# Antibody Fv variants against a bacterial KTSC domain-containing protein

The target is a bacterial KTSC domain-containing protein.

Target sequence: MARKVVAQYAVFHNIGGTSSIIFYYEGGGADSVSDIPYGEAQHIIDLLRNEKPMSYDHSQKRLSTYTPEPVGEGE

Starting Fv, numbered sequentially along each chain: VH: EVKLEESGGGLVQPGGSMKLSCAASGFTISEHAVDWVRQSPEKGLEWVAEILPSLAPNAIHYAESVKGRFTVSRDDSKSSVYLQMNSLRAEDTGIYYCSGGNLDYWGQGTLVTVSA VL: QVVLTQSPGIMSASPGEKVTITCSASSSVSYMYWFQQKPGTSPKLWIYSTSNLASGVPARFRGSGSGTSYSLTISRMEAEDAATYYCQQGTLDTITFGGGTKLEIK

This is the structural model for those sequences.
């Protein structure tokens, strides 16, 4: 599968259990990932909230920044 | 290895109905969008419908030309997606593909002919 | 709804010739996708997210553009490049294809 730019995402959390995330792509389509441990889901959501654009490769289950982020200024 | 296989095409009269199937292997269809795309000499490739991953709200979208006549469904336990086509017209004639992984994987297509 | 208009509809090129196929969108889009199809076969994703070559696509292919104007370029035509090429864009609820460009070898 090709790595695609994420346009939107949705998070589903089963209370007492795990999370799932849907990635909706630029150009159409979507993929979902299920059974994500709570802590990992928080990390993924933090990336999606703070980094744009993000890309996702479902065959590798790999989320990445589309452009490398500058090293330096913490906020 | 991802494989998609369409079936259920054939000859049908105008106003008739037909149900197409898309069987997937090597591919967890509940996690992916699956699209129906048709092809004719007159129009080339034409998107028909999309079903999003099972968790998505409002998961099904249709081209305007087929709304109200076509219905997409899935059966994740059979790793299959279906296209129910009703009130068929001559302009619905074509090769129908199912495509997964956001148009990355395509089946071989199944021919639908709507003719009197 | 975004309408994609491909130009030309049909063209021929000799081996070694540079080929450019264009895709115009009726309104601005963020990314363009290209598919190659040979007779009797299914379409294949060829270029994704405007400029990225799909797996196995020869380096002589290039995708470019932004806004309403996109193109697929072959730096040196090969016989195996003869095919129909479709551009495609989409939103979260609608996907559209261009009308196709049939590329023939002379």
């Amino acid at each position: 599968m090709a790595r695609k730019v994420v346009a939107q995402y949705a998070v589903f959390h089963n209370i007492g259990g795990t999370s799932s995330i849907i990635f909706y792509y630029e150009g159409g389509g979507a993929d979902s990932v299920s059974d994500i441990p709570y802590g990992e889901a928080q990390h993924i959501i933090d990336l999606l909230r703070n980094e744009k654009p993000m890309s996702y490769d479902h065959s590798q289950k790999r989320l990445s920044t589309y452009t490398p982020e500058p090293v330096g200024e913490g906020e | 290895e991802v494989k998609l296989e369409e079936s259920g095409g054939g000859l049908v009269q105008p106003g008739g109905s037909m149900k197409l199937s898309c069987a997937a292997s090597g591919f967890t269809i509940s996690e992916h969008a699956v699209d129906w795309v048709r092809q004719s000499p007159e129009k080339g490739l034409e998107w028909v419908a999309e079903i999003l991953p099972s968790l998505a709200p409002n998961a099904i979208h249709y081209a305007e030309s087929v709304k109200g006549r076509f219905t997409v469904s899935r059966d994740d336990s059979k790793s299959s997606v279906y296209l129910q086509m009703n009130s068929l017209r001559a302009e619905d004639t074509g090769i129908y593909y199912c495509s997964g992984g956001n148009l990355d994987y395509w089946g071989q297509g199944t021919l639908v002919t709507v003719s009197a | 709804q975004v309408v994609l208009t491909q130009s030309p509809g049909i063209m021929s090129a000799s081996p070694g010739e540079k080929v450019t196929i264009t895709c115009s969108a009726s309104s601005s889009v963020s990314y363009m996708y290209w598919f190659q199809q040979k007779p009797g076969t299914s379409p294949k994703l060829w270029i994704y997210s405007t400029s990225n070559l799909a797996s196995g696509v020869p380096a002589r292919f290039r995708g470019s553009g932004s806004g309403t104007s996109y193109s697929l370029t072959i730096s040196r035509m090969e016989a195996e490049d003869a095919a129909t090429y479709y551009c495609q864009q989409g939103t979260l609820d609608t996907i559209t294809f261009g009308g196709g460009t049939k590329l023939e070898i002379k």

All complexes are computer models, and the binding outcomes drawn from them are predictions rather than measurements.

## VH His32→Arg + Pro53→Ile + Leu55→Ala

Predicted affinity falls relative to the starting design. In the starting complex, VH His32 hydrogen-bonds to target Asp31, Pro53 rests on target Ala30–Ser32, and Leu55 meets target Ile22. The variant cannot be placed reliably, so its contacts are unknown.

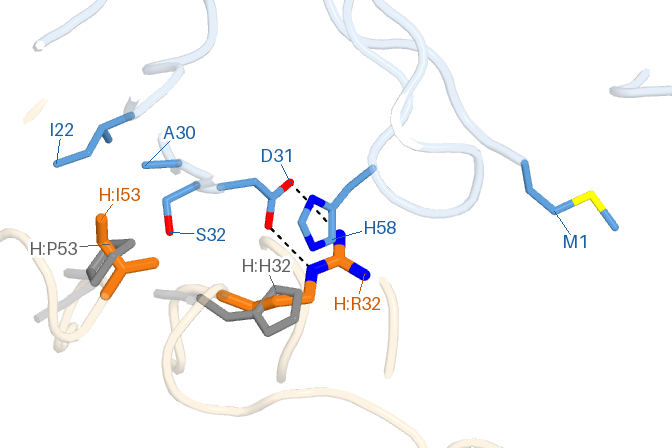
VH His32→Arg + Pro53→Ile near target Ala30–Ser32 and His58, with old side chains gray, new ones orange and target residues blue. Each close-up shows one of several predicted models, with close polar atoms joined by dashes; the discussion ignores those that don't recur across predictions.

## VH Asp104→Lys + VL Tyr31→Phe + Tyr33→Leu

Computed binding goes down, and the modeled pose is uncertain. The edits remove side chains that hydrogen-bond to the target backbone, VH Asp104 at Ala2 and VL Tyr33 at Glu26, though neither loss is tested alone.

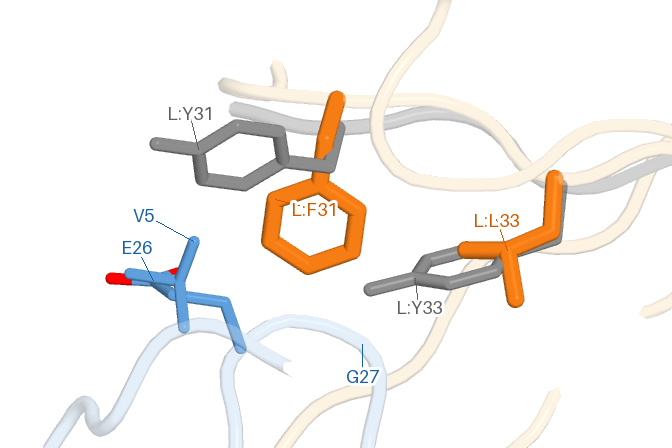
VL Tyr31→Phe + Tyr33→Leu, overlaid on the earlier pose beside target Val5, Glu26 and Gly27.

## VL Ser30→Lys

Predicted affinity rises, and this variant becomes the incumbent. Serine in CDR-L1 only grazes target Glu26, whereas the longer, positive lysine lies against it and forms a salt bridge. That pairing plausibly outweighs a lost contact between VH Glu31 and target His58.

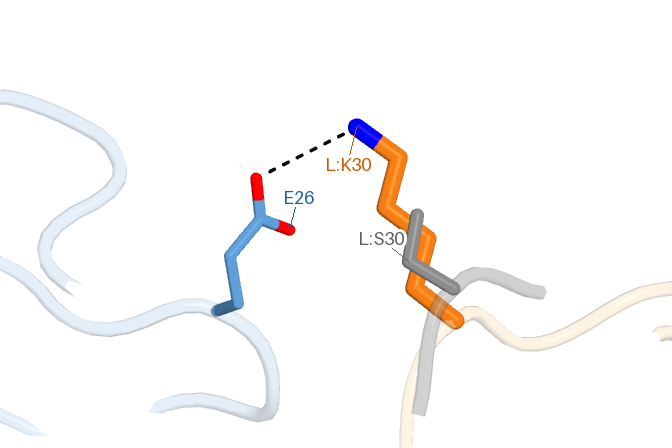
VL Ser30→Lys beside target Glu26.

## VH Pro53→Phe + VL Tyr31→Phe + Tyr48→Trp

Computed binding drops sharply, with no dependable pose. Larger rings replace VH Pro53, against the target's Ala30–Ser32 strand, and framework VL Tyr48, against target Ala2 and Arg3. Crowding is possible at either site.

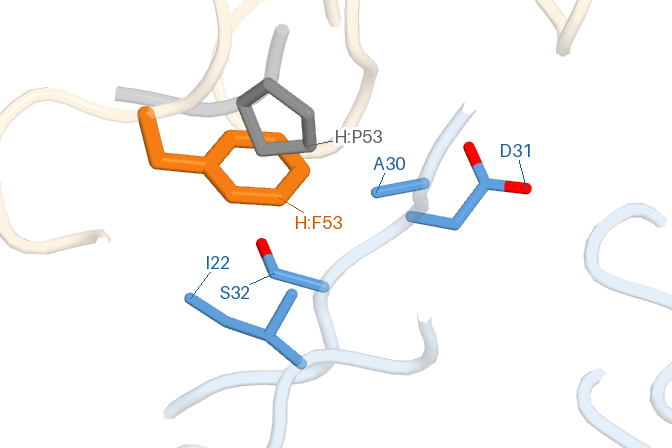
VH Pro53→Phe near target Ile22 and Ala30–Ser32.

## VH Glu31→Asn + Pro53→Leu + Leu55→Ile

Predicted affinity falls steeply. In the incumbent, VH Glu31 hydrogen-bonds to target Ser32 and Ser34, while Pro53 and Leu55 supply nonpolar contact from CDR-H2. The variant's placement is too uncertain to show what is lost.

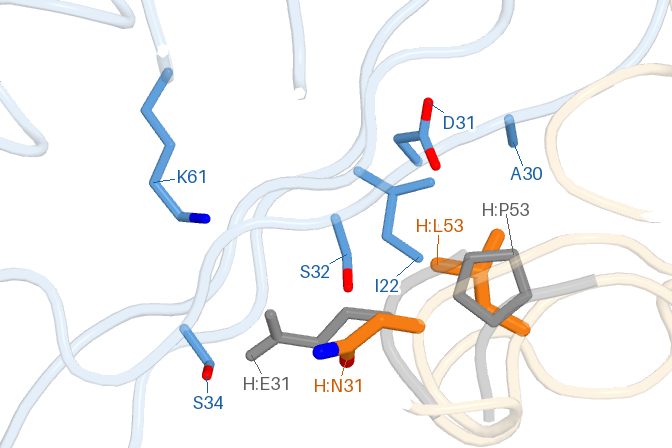
VH Pro53→Leu + Glu31→Asn near target Ala30–Ser32 and Ser34.

## VH Glu31→Arg

This charge reversal in CDR-H1 lowers computed binding. No trustworthy complex emerges, but a long, positive side chain may be a poor substitute for the glutamate that bonds to target Ser34.

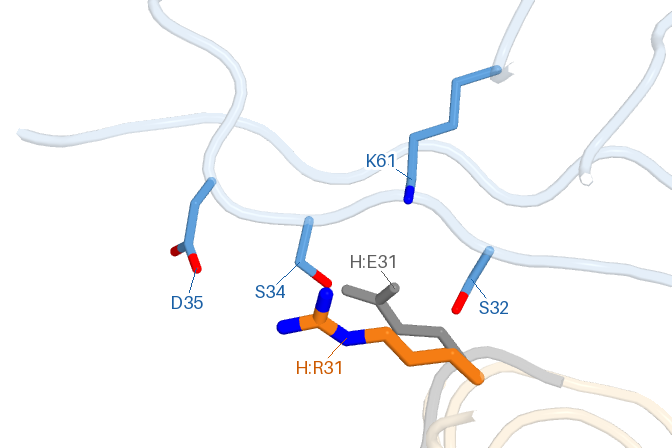
VH Glu31→Arg near target Ser32, Ser34 and Lys61.

## VH Glu31→Gln + Asp104→Glu + VL Gly90→Lys

Computed binding goes far down, and the pose is unresolved. In the incumbent, VH Asp104 forms a salt bridge with target Lys4, and VL Gly90 pairs backbones with target Gly27. Even the conservative edits could disturb such close geometry.

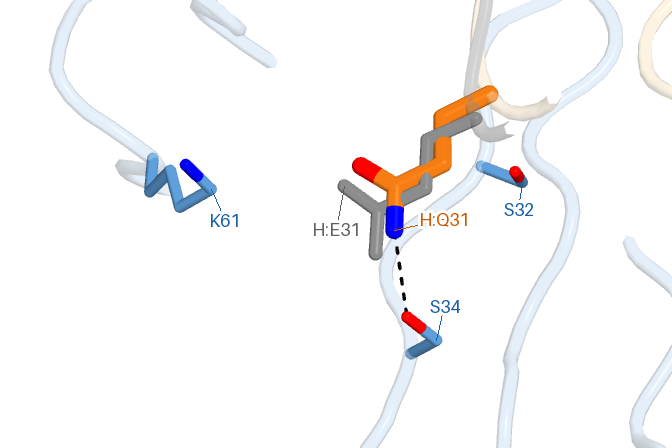
VH Glu31→Gln near target Ser32, Ser34 and Lys61.

## VL Tyr33→Asn + Tyr48→Lys + Gly90→Tyr

Predicted affinity falls by a wide margin. The edits replace VL residues that hold target Ala2, Arg3, Glu26 and Gly27. Lysine near target Arg3 could be repelled, but without a credible pose this remains conjecture.

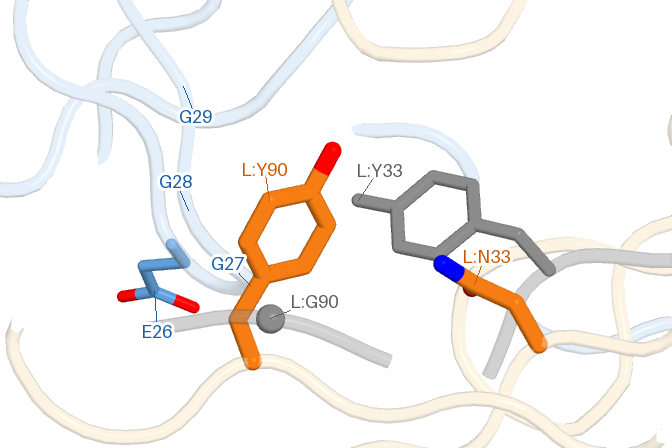
VL Gly90→Tyr + Tyr33→Asn beside target Glu26–Gly29.

## VH Glu31→Ser + Glu50→Gln + Pro53→Tyr

A large fall in computed binding follows, again without a settled pose. VH Glu50 only brushes target Gly29 in the incumbent, so the better-engaged VH positions 31 and 53 are likelier causes.

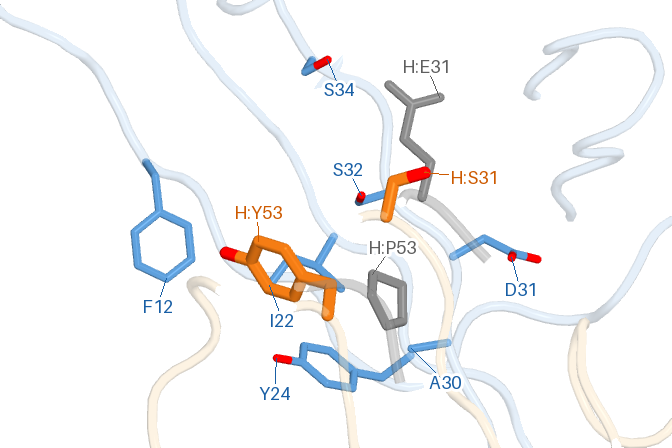
VH Pro53→Tyr + Glu31→Ser near target Ile22, Ala30–Ser32 and Ser34.

## VL Tyr31→Trp

The larger ring lowers predicted affinity. Tyrosine contacts target Val5 and Glu26, but tryptophan keeps only Glu26. VL Lys30 also stops lying against Glu26, and VH Asn102 loses its backbone hydrogen bond to target Lys4, suggesting that the bulk unsettles the surrounding fit.

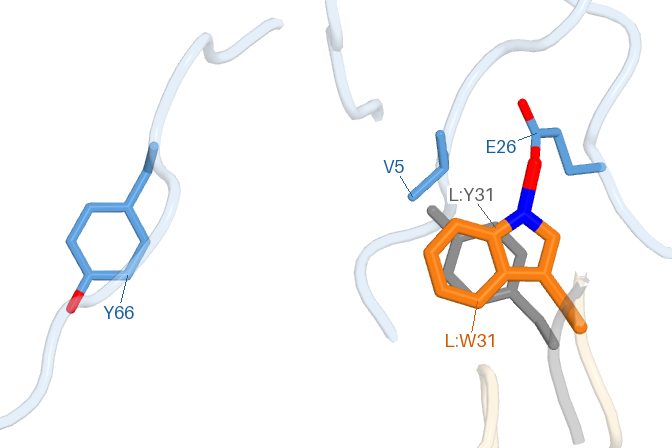
VL Tyr31→Trp near target Val5, Glu26 and Tyr66.

## VH Pro53→His + VL Lys30→Asp + Asn52→Ile

Computed binding drops heavily, and the variant's contacts cannot be assigned. Besides replacing the VH proline, the edits put a like charge beside target Glu26 and remove the VL Asn52 amide that hydrogen-bonds to target Tyr66.

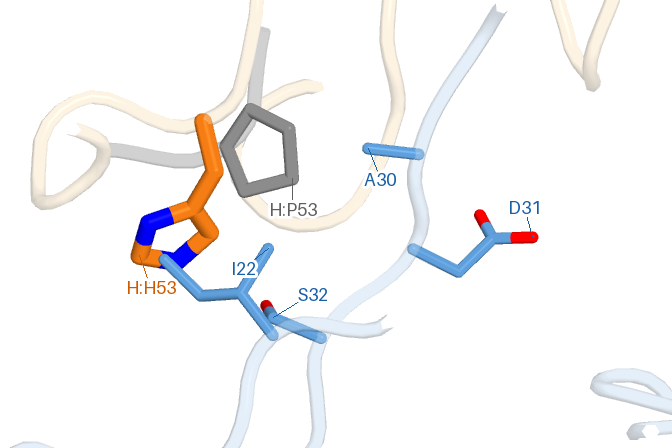
VH Pro53→His near target Ile22 and Ala30–Ser32.

## VH Ser30→Ala + Asn102→Trp + VL Tyr31→Arg

Predicted affinity falls. VL Arg31 gains salt bridges to target Glu26 and Glu69, and VH position 30 stays marginal. In CDR-H3, however, Trp102 lies along target Gly27–Gly29 without the asparagine's hydrogen bonds to target Ala30 and Asp31. VL Gly90 also loses its backbone bond to target Gly27. These losses may outweigh the new charge pairs.

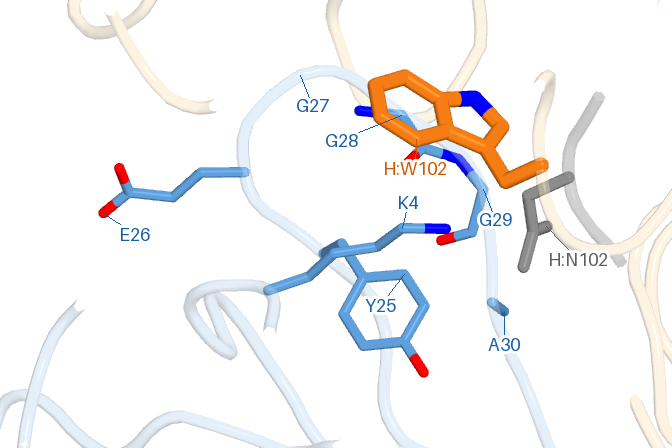
VH Asn102→Trp near target Lys4 and Tyr25–Ala30.

## VH Glu31→Asn

Computed binding is essentially unchanged, and the incumbent stays. Asparagine keeps the bonds to target Ser32 and Ser34 and adds hydrogen bonding and close contact at Ser32, with no net benefit. A negative charge therefore seems dispensable here.

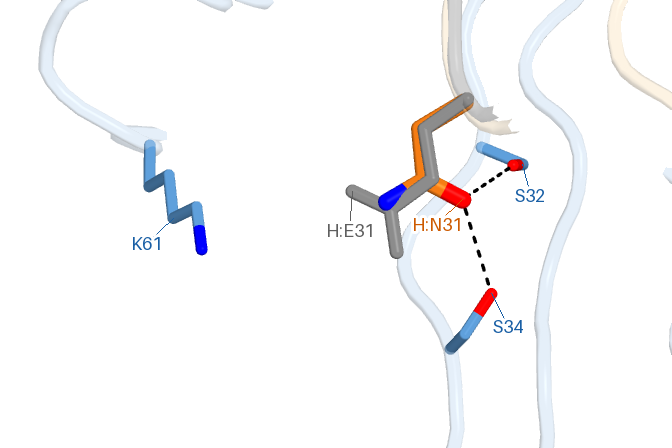
VH Glu31→Asn near target Ser32, Ser34 and Lys61.

## VH Glu31→Asp + Leu52→Gly + VL Leu92→Tyr

Computed binding goes down. VH Asp31 engages target Ser32 more closely, but VH Gly52 loses contact with target Gly29, and VL Tyr92 with target Tyr24. VH Asn102 also gives up its bonds to target Ala30 and Asp31 and bonds to Gly28 instead. Removing the leucines may loosen the central fit.

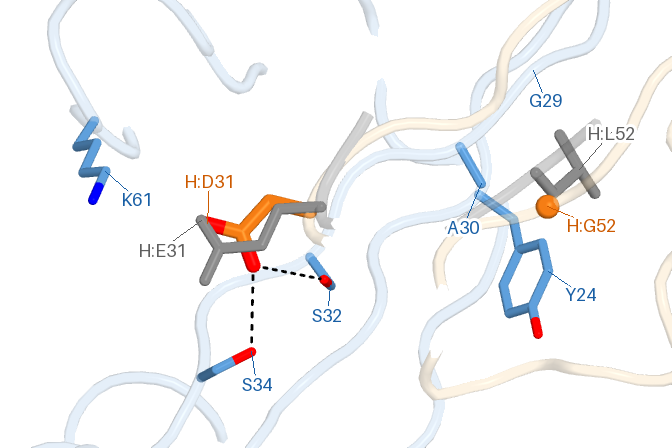
VH Glu31→Asp + Leu52→Gly near target Tyr24, Gly29, Ser32 and Ser34.

## VH Pro53→Arg

This edit alone sends predicted affinity sharply down and leaves the pose in doubt. Together with the earlier replacements, it suggests that proline's compact ring fits against target Ala30–Ser32 or holds CDR-H2 in shape.

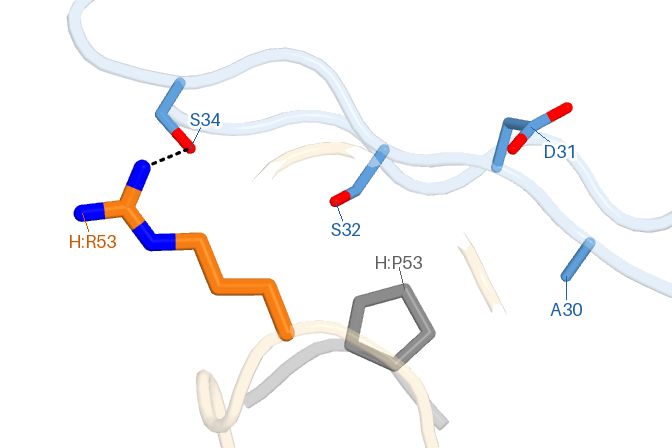
VH Pro53→Arg near target Ala30–Ser32 and Ser34.

## VH Glu31→Asp + VL Gly90→Gln + Asp93→Ser

Computed binding goes up, and all three edits enter the incumbent. VH Asp31 adds contact with target Ser32 while retaining Ser34. In CDR-L3, Gln90 lies against target Gly27 and Gly28, and Ser93 takes over the backbone bond to Gly27 from a position previously out of steady contact. CDR-H2 gains contacts with target Phe12, Tyr24 and Ala30, while VH Asn102 loses target Lys4 and Gly29. No single edit can be credited.

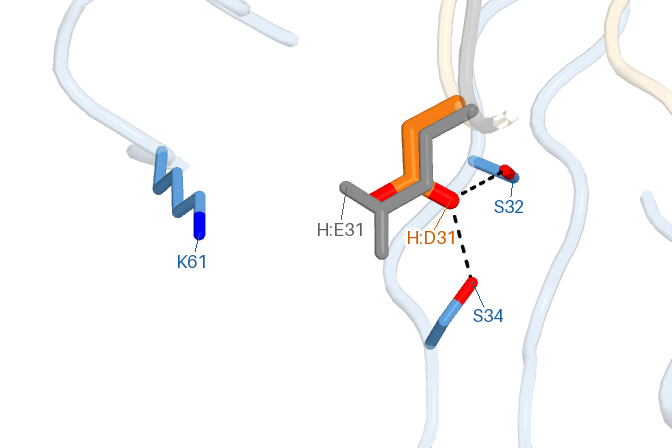
VH Glu31→Asp near target Ser32, Ser34 and Lys61.

## VH Leu55→Phe

Predicted affinity falls. Phenylalanine retains leucine's contacts with target Phe12 and Ile22 and also reaches target Ser20, Ile21 and Ser32. The wider contact does not explain the decline, though the rigid ring may fit less comfortably.

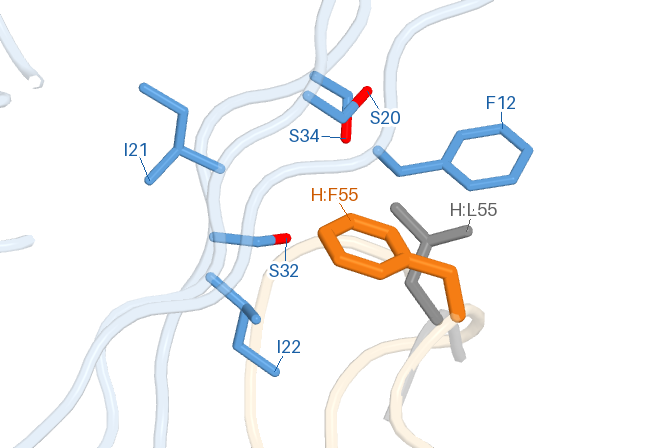
VH Leu55→Phe near target Phe12, Ser20–Ile22 and Ser32.

## VH Ala33→Thr + VL Tyr48→Leu + Asn52→Phe

Predicted affinity rises, and these edits are kept. VH Thr33 preserves the backbone pairing with target Ala30 and adds a side-chain hydrogen bond to that backbone. VL Leu48 keeps target Ala2 but releases Met1 and Arg3, while VL Phe52 trades a hydrogen bond to Arg3 for packing against Arg3 and Pro68. VL Lys30 settles against target Glu26 as VL Tyr31 loses a hydrogen bond to it. The edits' separate contributions are unknown.

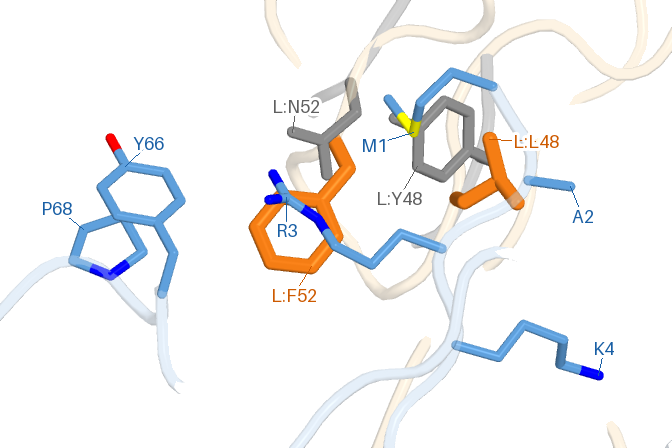
VL Tyr48→Leu + Asn52→Phe near target Met1–Lys4 and Pro68.

## Final design and target preferences

The best design carries VH Glu31→Asp + Ala33→Thr and VL Ser30→Lys + Tyr48→Leu + Gly90→Gln + Asn52→Phe + Asp93→Ser. Its predicted binding is far above that of the starting design, and its interface is modeled with confidence.

Final Fv: VH: EVKLEESGGGLVQPGGSMKLSCAASGFTISDHTVDWVRQSPEKGLEWVAEILPSLAPNAIHYAESVKGRFTVSRDDSKSSVYLQMNSLRAEDTGIYYCSGGNLDYWGQGTLVTVSA VL: QVVLTQSPGIMSASPGEKVTITCSASSSVKYMYWFQQKPGTSPKLWILSTSFLASGVPARFRGSGSGTSYSLTISRMEAEDAATYYCQQQTLSTITFGGGTKLEIK

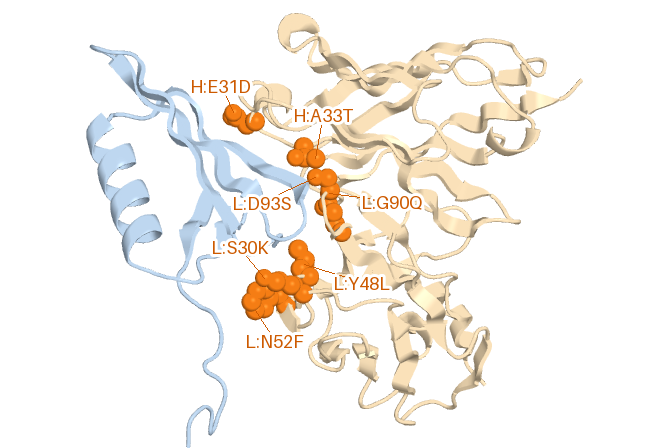
The final complex, with the target pale blue, the binder pale orange and side chains changed from the start as orange spheres.

Along the target's Ala30–Ser34 strand, the predictions favor backbone pairing supported by short polar side chains: VH Asp31 (asparagine is tolerated), Thr33 and Asn102. They favor compact VH Pro53 against that strand, and aliphatic VH Leu52 and Leu55 at target Gly29 and the Phe12/Ile22 patch.

At the target's Glu26–Gly28 turn, they favor a positive charge at VL position 30, tyrosine at VL 31, and CDR-L3 backbone bonds to Gly27, with VL Gln90 alongside. Nonpolar VL Leu48 and Phe52 cover target Ala2, Arg3 and Pro68. The support for VH Asp31, Thr33 and Leu52 and for VL Leu48, Phe52, Gln90 and Ser93 comes only from combined edits.

The predictions argue against arginine at VH 31 or 53, phenylalanine at VH 55 and tryptophan at VL 31. Every variant that replaces VH Pro53 or disrupts the bonds of VH Asn102 to target Ala30 and Asp31 has lower computed binding, so both are best preserved.